Designing a minibinder against a DUF3052 family protein

The target is a DUF3052 family protein from Dehalococcoidia, possibly a single domain of it.

Target sequence: MEKDLAARLGIRPGSKVCLLRPDEDTVSRLSGRDITLIVNGLEENCDVILYWIDQSKGIGEKMAFLQSKVKPDGRIWVIMPRKEVAAERKLNIDWNEVQKEVLKTKLVDNKVVSINKEEYAIQFVIRKKYRKEGTKC

The starting binder has 81 residues: QNSKRKYATIIIEEREIDGEVLYRSILEIPDEDEEDETYRITNEDLEDAVQQGLQAARDFGFRPRVLPVSPNVVLIVGLKN

Structure prediction before any mutation:
């Protein structure tokens, strides 16, 4: 049973973690750990990228760019409001579109977690076949 | 007043995408007042799809297990129907 947010997101001591458009609660929950936390910035070779979205438009291009910044064994989490919350906020998020666009890349959406009562996150990783082939990104 | 369902439903579906066989885990999370929330994830092999589906159900606060098929129980279904 996972109890700690960092552990559930695959964040380990020594991780380089990039947060794009984060809320303050999540920054607080990840602060003070033995990690490099980059808020609203992005560096090469990130171990974990957390990316909050409020719309699905253009997601394929954004995820391809993030893929270029994450380590081959790294994780990209897309955080979005739950269906009811998105409707209340009148947000235009189409998960089927996100999934279709990202599956055209080397990524696969292989894990889902609950962040809080309003948000969930989907983990994207570079597919095993591309990692285990050695010379391909 | 404690009638809210406590089970998640996990459906495993085989999909072909770009000539590659992938496995989708469809997780249906009960909601007291609304339609069930549906989450979809994809894995490269069946065992991972099952494991990630079970882990997702646990993360959403459920205790998944293999039970006889019914609309109100957590299922581990091998392949799509």
């Amino acid at each position: 049973m996972e109890k700690d947010l960092a552990a559930r997101l695959g964040i380990r001591p020594g991780s380089k973690v990039c947060l794009l458009r984060p809320d303050e609660d999540t920054v607080s929950r990840l602060s003070g750990r033995d990690i490099t936390l980059i808020v609203n910035g992005l560096e090469e070779n990130c171990d974990v990228i957390l990316y909050w979205i409020d719309q699905s438009k253009g997601i394929g291009e954004k995820m391809a760019f993030l893929q270029s910044k994450v380590k081959p064994d790294g994780r990209i989490w897309v955080i979005m409001p739950r269906k009811e919350v998105a409707a209340e906020r009148k947000l235009n998020i189409d998960w089927n579109e996100v999934q279709k666009e990202v599956l055209k890349t080397k990524l696969v959406d292989n894990k889902v977690v609950s962040i809080n009562k309003e948000e969930y996150a989907i983990q994207f990783v570079i597919r095993k076949k591309y990692r285990k082939e050695g010379t391909k990104c | 007043q404690n009638s809210k369902r406590k089970y998640a439903t996990i459906i495993i579906e085989e999909r072909e995408i770009d000539g590659e066989v992938l496995y989708r885990s469809i997780l249906e999370i009960p909601d007291e007042d609304e339609e069930d929330e549906t989450y979809r994830i994809t894995n490269e092999d069946l065992e991972d799809a099952v494991q990630q589906g079970l882990q997702a159900a646990r993360d959403f606060g459920f205790r998944p297990r293999v039970l006889p098929v019914s609309p109100n129980v957590v299922l581990i279904v091998g392949l799509k129907n």

The target's site centres on a strand running from Val108 to Ser114. Around it lie Arg8, Arg82, Glu84, a helix bearing Trp95, Gln99 and Leu103, and a basic patch from Arg127 to Lys129.

All structures and outcomes here are computed predictions, and real binding may differ. Each trial changes the binder and is compared with the incumbent, the best design so far.

1. Q: Would arginine 24 to alanine, tyrosine 39 to lysine and glutamine 55 to methionine be a step backward? A: Yes, predicted binding worsens greatly, with no reliable placement of the binder. In the incumbent, Tyr39 rests against target Tyr120, while the other positions contribute little contact. Losing that aromatic packing may matter, though the changes cannot be separated.

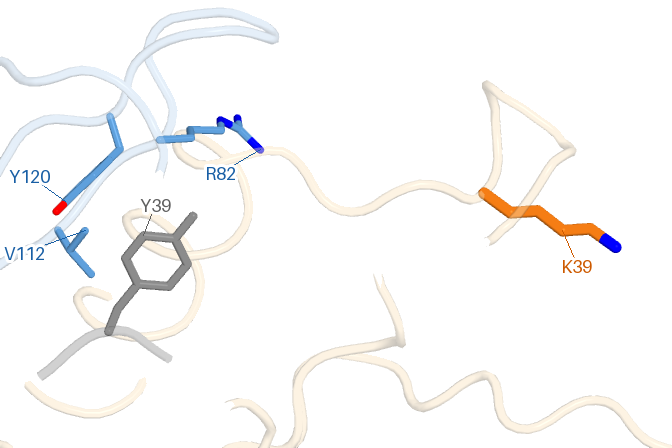
Tyrosine 39 to lysine, overlaid on the earlier pose near target Arg82, Val112 and Tyr120, with the old side chain gray, the new orange and target residues blue. Only one of the repeated predictions is pictured each time, with dashes for its possible hydrogen bonds; the text follows the consensus of the predictions, so the two can differ.

2. Q: Would you expect isoleucine 17 to glutamate, glutamate 20 to asparagine and arginine 40 to glycine to destabilise the complex? A: Yes, it is likely destabilised. Glu17 gains a salt bridge to target Arg127, but neutral Asn20 gives up those to Arg127 and Lys129. Flexible Gly40 loses backbone hydrogen bonds to target Trp95 and Gln99. The losses apparently outweigh the gain.

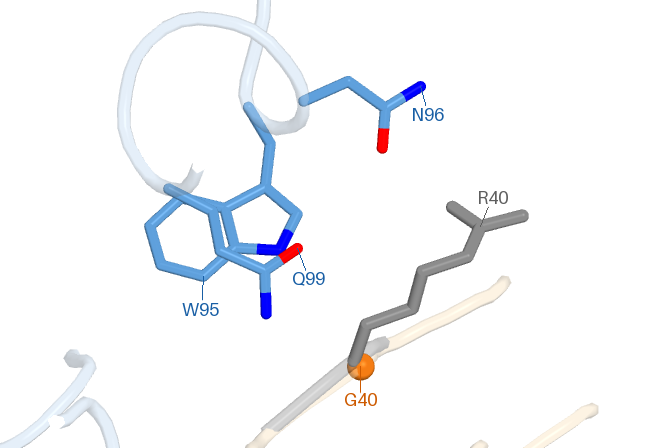
Arginine 40 to glycine, with target Trp95, Asn96 and Gln99.

3. Q: Is the variant with serine 3 to glutamate, aspartate 48 to glutamate and glutamine 55 to aspartate going to bind worse? A: No, about equally, by prediction. The longer Glu48 keeps the salt bridge to target Lys128. Position 3 stays out of contact, and Asp55 only grazes target Lys111. The starting design remains the incumbent.

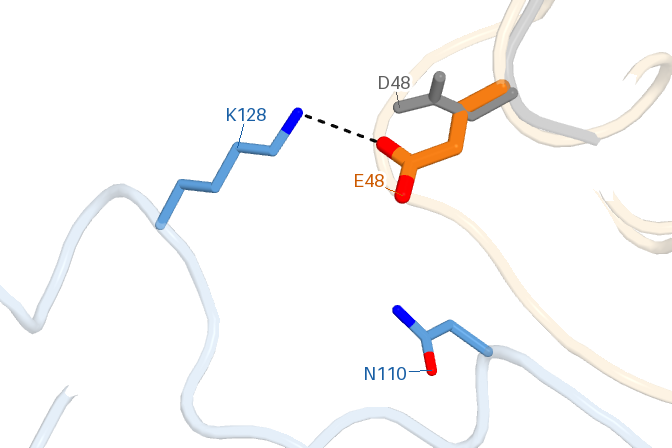
Aspartate 48 to glutamate, with target Asn110 and Lys128.

4. Q: Do arginine 24 to lysine, threonine 42 to lysine and glutamine 52 to glutamate undermine what the incumbent does well? A: Yes, severely in the model, which finds no dependable pose. Before, Thr42 hydrogen-bonds to target Asp109 and Gln52 leans on target Lys111. The new charges look complementary to those partners, so the contacts do not explain this result.

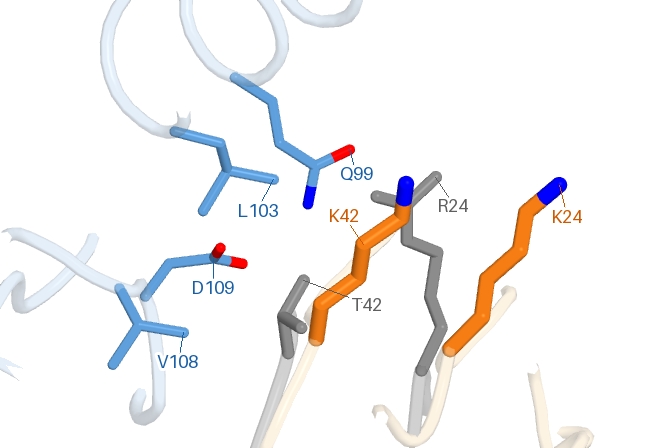
Threonine 42 to lysine and arginine 24 to lysine, with target Gln99, Leu103, Val108 and Asp109.

5. Q: Would glutamate 20 to tryptophan, arginine 24 to tyrosine and asparagine 43 to leucine set the binder back? A: Yes, a long way in predicted binding, leaving its position uncertain. Tryptophan cannot replace the salt bridges of Glu20, nor can leucine's side chain reproduce the hydrogen bond from Asn43 to the backbone of target Asn110. Either loss could contribute.

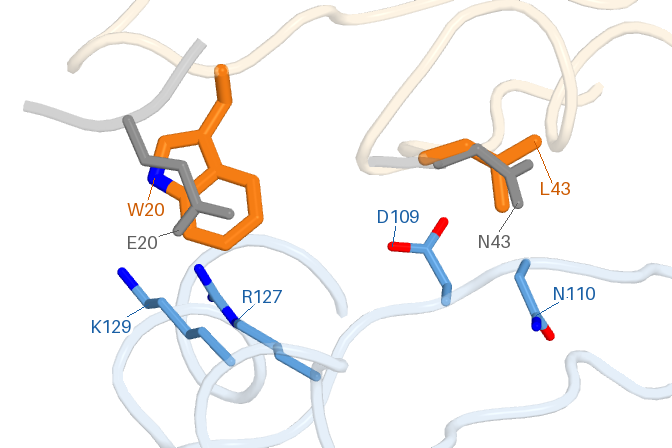
Asparagine 43 to leucine and glutamate 20 to tryptophan, with target Asn110, Arg127 and Lys129.

6. Q: Should glutamate 20 to glutamine, arginine 40 to threonine and aspartate 59 to valine destabilise the complex? A: Yes, stability is expected to fall. Thr40 retains its backbone bonds, but Gln20 merely brushes the target's basic patch. Val59 packs along the target strand and gives up the salt bridge to Arg8. The pose shifts, and binder Asp48 loses target Lys128. Weaker charge pairing is a plausible cause.

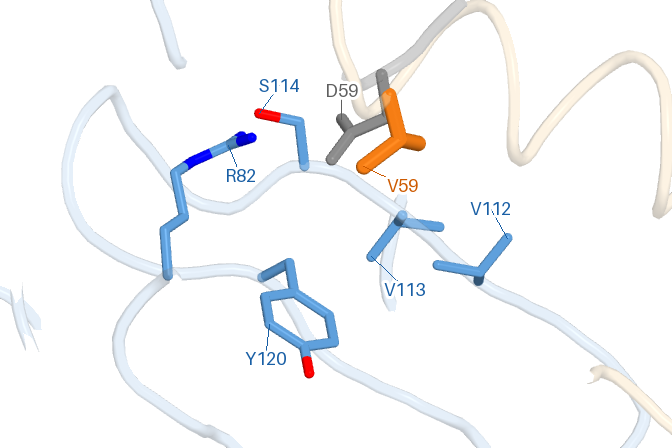
Aspartate 59 to valine, with the old binder overlaid on the new pose near target Arg82, Val112, Val113 and Ser114.

7. Q: Will serine 3 to asparagine, aspartate 36 to proline and isoleucine 41 to valine make it bind worse? A: No, predicted binding is about equal. Positions 3 and 36 lie off the interface. Valine, branched and hydrophobic like isoleucine, still covers target Asn110, Lys111 and Val112. The incumbent stays.

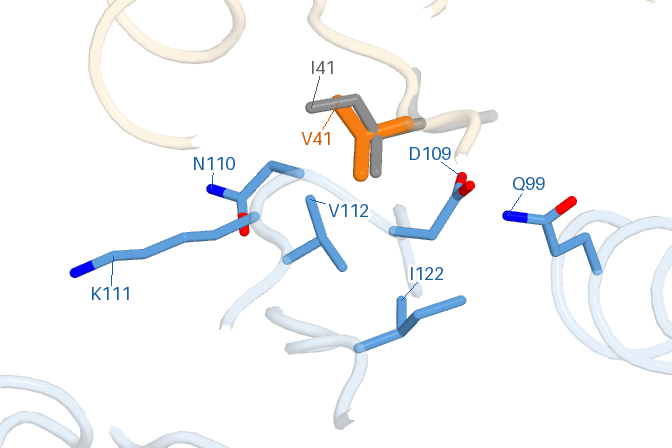
Isoleucine 41 to valine, with target Asn110, Lys111 and Val112.

8. Q: Do aspartate 18 to glutamine, glutamine 52 to asparagine and glutamine 55 to glutamate undermine the incumbent? A: No, they build on it, improving predicted binding. Position 55, previously without a steady partner, forms a salt bridge with target Lys111. The shorter Asn52 hydrogen-bonds to the backbone of target Asn110, as binder Asn43 stops doing so, and Gln18 meets target Lys104. The credit is shared, and this variant becomes the incumbent.

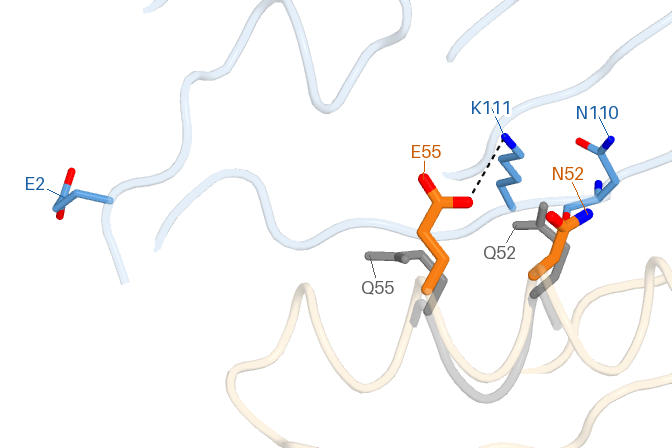
Glutamine 52 to asparagine and glutamine 55 to glutamate, with target Asn110 and Lys111.

9. Q: Would glutamate 20 to arginine, glutamate 37 to arginine and asparagine 43 to aspartate be a step backward? A: Yes, a large one in the prediction, with no credible docking. Glu37 only skims the target and Asn43 rests on its Asn110. Reversing the charge of Glu20, the partner of target Arg127 and Lys129, seems the likeliest problem.

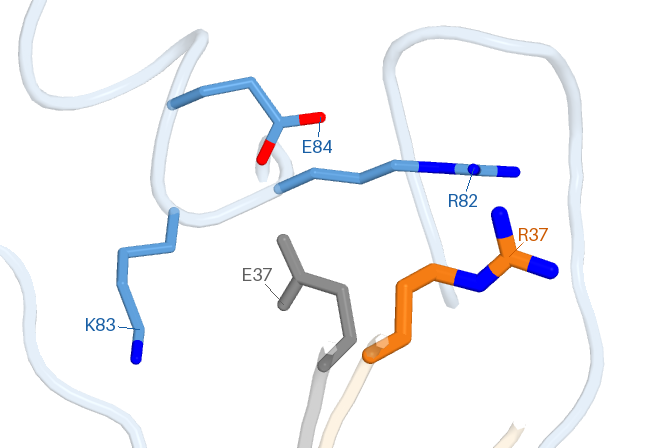
Glutamate 37 to arginine, with target Arg82, Lys83 and Glu84.

10. Q: Would you expect glutamine 18 to alanine, glutamate 20 to arginine and aspartate 59 to glutamate to destabilise the complex? A: Yes, it is likely much less stable. Glu59 preserves the contacts of Asp59, including the bridge to target Arg8, while Ala18 loses target Lys104. Arg20 puts positive charge beside target Arg127 and Lys129, probably turning attraction into repulsion.

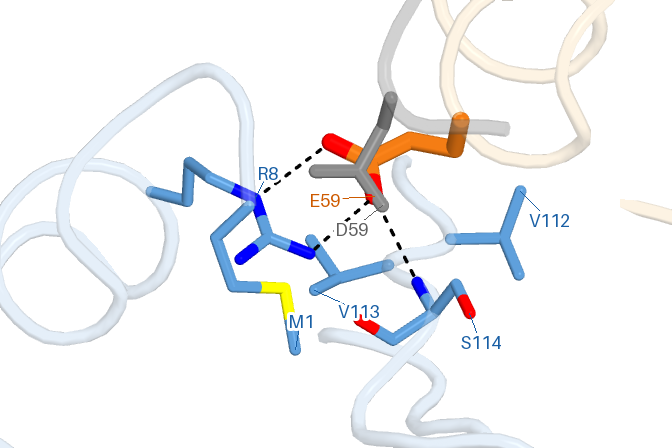
Aspartate 59 to glutamate, with target Arg8, Val113 and Ser114.

11. Q: Is the variant with arginine 40 to lysine, glutamate 44 to tyrosine and phenylalanine 60 to methionine going to bind worse? A: Yes, far worse by prediction, and its placement is unresolved. In the incumbent, Glu44 hydrogen-bonds to the backbone of target Lys128, and Phe60 covers target Val112 to Ser114. A bulky ring may fit the first spot poorly, or a flexible chain the second.

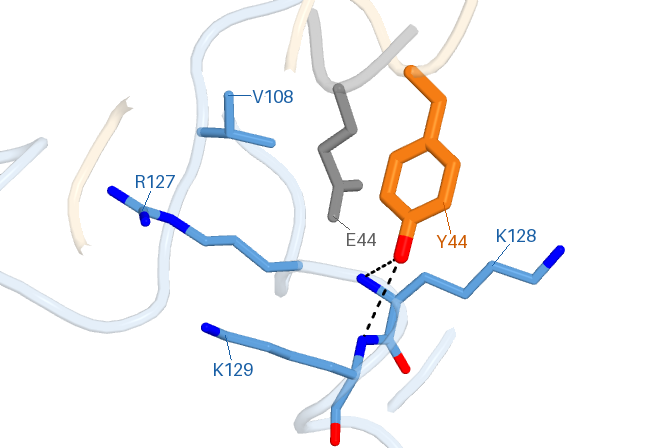
Glutamate 44 to tyrosine, with target Arg127, Lys128 and Lys129.

12. Q: Do isoleucine 41 to tyrosine, glutamate 44 to aspartate and arginine 58 to methionine undermine the incumbent? A: No, the variant keeps pace in the model without replacing it. Tyr41 still packs on the target strand, trading Lys111 for Asp109, which suggests room for a ring. Asp44 retains the bond to the backbone of target Lys128. Position 58 has no steady contact either way.

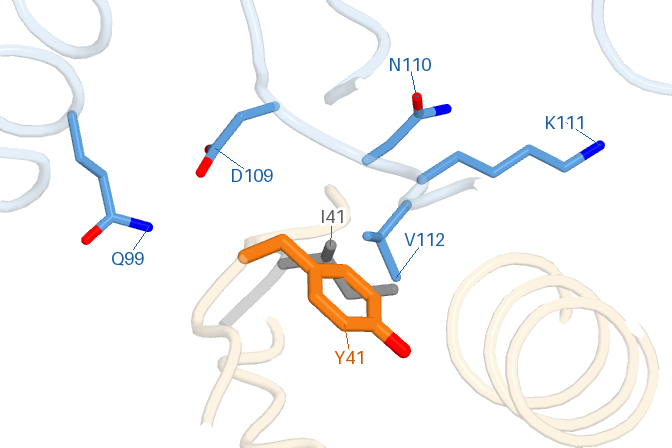
Isoleucine 41 to tyrosine, with target Asp109, Asn110, Lys111 and Val112.

13. Q: Would leucine 22 to histidine, tyrosine 39 to glutamate and glutamate 44 to aspartate set the binder back? A: Yes, predicted binding worsens sharply, and no trustworthy pose emerges. Asp44 is tolerated in trial 12, so suspicion falls elsewhere. Glu39 puts charge where tyrosine packs on target Val112 and Tyr120. Leu22 hardly reaches the target but might support the binder's fold.

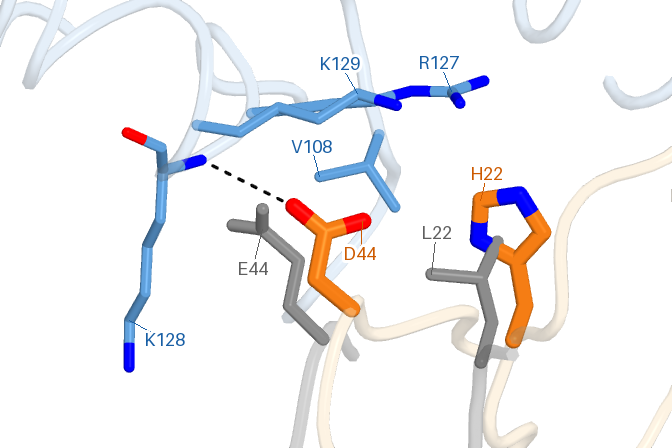
Glutamate 44 to aspartate and leucine 22 to histidine, with target Arg127, Lys128 and Lys129.

14. Q: Should arginine 24 to histidine, glutamate 55 to arginine and phenylalanine 60 to histidine destabilise the complex? A: Yes, probably greatly, as the model cannot place the binder reliably. Arg55 removes the acid paired with target Lys111, and His60 brings a polar ring to the target's valines. Every variant replacing Arg24 also fares badly despite its slight contact, though it never changes alone.

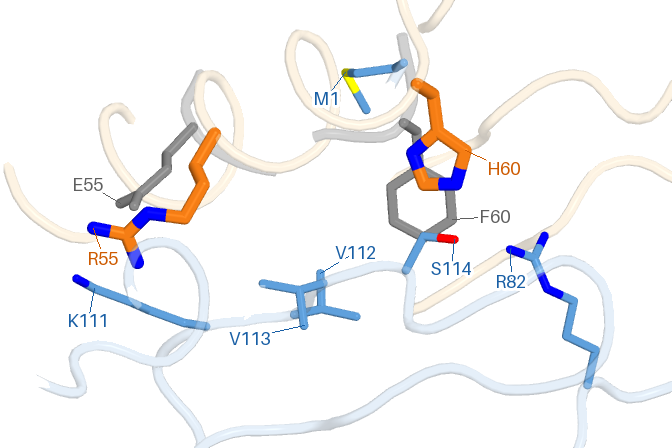
Phenylalanine 60 to histidine and glutamate 55 to arginine, overlaid on the earlier pose near target Lys111, Val112 and Val113.

15. Q: Will glutamine 18 to phenylalanine, tyrosine 39 to asparagine and glycine 61 to phenylalanine make it bind worse? A: Yes, much worse by prediction, with no convincing pose. Gln18, which meets target Lys104, is replaced, and the aromatic packing of Tyr39 goes again. Gly61 has no steady target contact, but a large side chain could strain its loop.

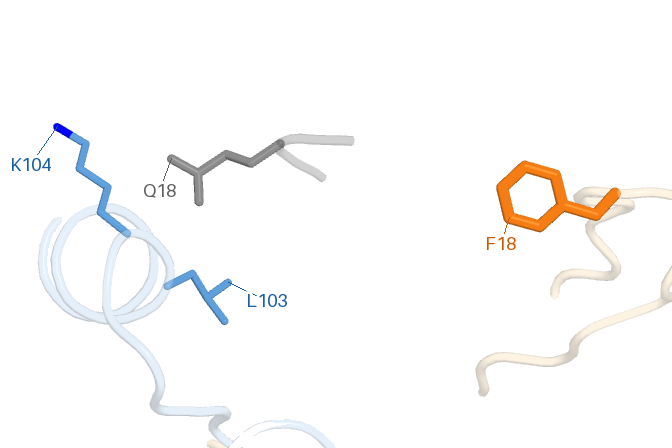
Glutamine 18 to phenylalanine, overlaid on the earlier pose near target Leu103 and Lys104.

16. Q: Do glutamate 20 to arginine, glutamate 37 to aspartate and asparagine 52 to serine undermine the incumbent? A: Yes, heavily in the model, leaving the pose in doubt. Asp37 alters a marginal contact, and Ser52 may be too short to bond to target Asn110. Arg20 again replaces the acid facing the target's basic patch and is the recurring suspect.

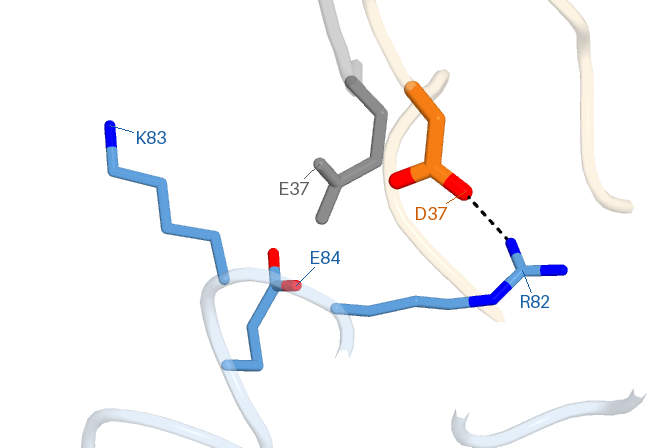
Glutamate 37 to aspartate, with target Arg82, Lys83 and Glu84.

17. Q: Would glutamate 37 to arginine, threonine 42 to arginine and glycine 53 to serine be a step backward? A: No, a predicted step forward, and the new incumbent. Arg42 keeps the backbone pairing with target Asp109, turns a hydrogen bond to it into a salt bridge, and packs on Leu103 instead of Val108. Arg37 bridges to target Glu84 despite the nearby positive Arg82, while Ser53 has no steady contact. The new charge pairs may explain the gain, and trial 9's setback probably comes from its other changes.

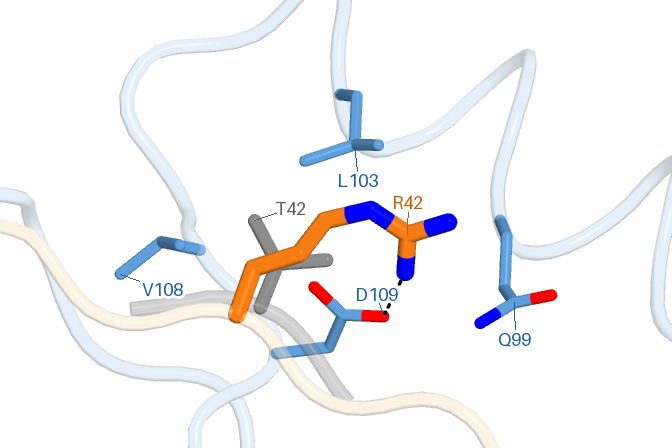
Threonine 42 to arginine, with target Leu103, Val108 and Asp109.

18. Q: Would you expect glutamate 14 to arginine, arginine 42 to threonine and alanine 56 to serine to destabilise the complex? A: Yes, it is likely destabilised. Position 14 stays off the interface, and Ser56 adds a hydrogen bond to the backbone of target Val112. Thr42 surrenders the Asp109 salt bridge and Leu103 packing on the target, which supports a role for Arg42 without isolating it.

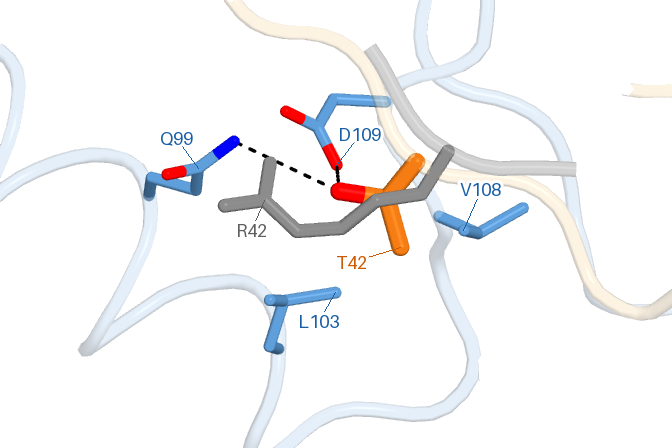
Arginine 42 to threonine, with target Leu103, Val108 and Asp109.

The best design is that of trial 17, which also carries the changes of trial 8. It is predicted to bind far better than the start, with a confidently modelled interface.

Final sequence: QNSKRKYATIIIEEREIQGEVLYRSILEIPDEDEEDRTYRIRNEDLEDAVQNSLEAARDFGFRPRVLPVSPNVVLIVGLKN

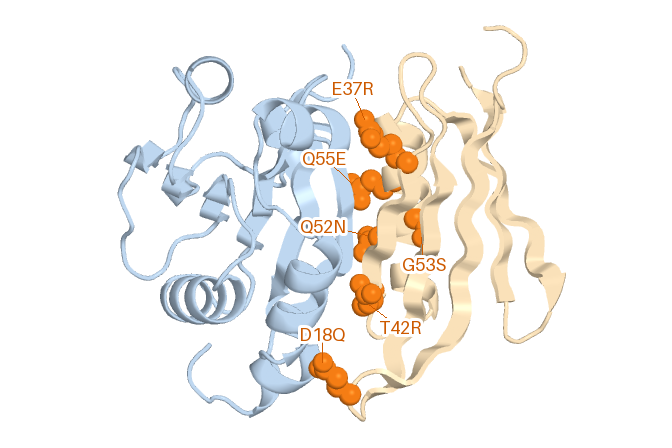
The final complex, with the target pale blue, the binder pale orange and side chains that differ from the start as orange spheres.

What does this target want? The predictions favor a binder strand that pairs with target Asp109 through position 42, preferably arginine. Lysine there, tried only in trial 4, shows no such benefit. They favor packing along the target strand from Tyr39, Phe60 and position 41, where isoleucine, valine and tyrosine all serve, with Asn52 bonding to the target backbone.

Around this core, they favor matched charges: binder Glu20 for target Arg127 and Lys129, acids at 44, 45 and 48 around Lys128, Glu55 for Lys111, an acid at 59 for Arg8, and Arg37 for Glu84. They argue against neutralising or reversing Glu20, removing the aromatic packing at 39 or 60, and replacing Arg24, though all this evidence comes from changes made in groups.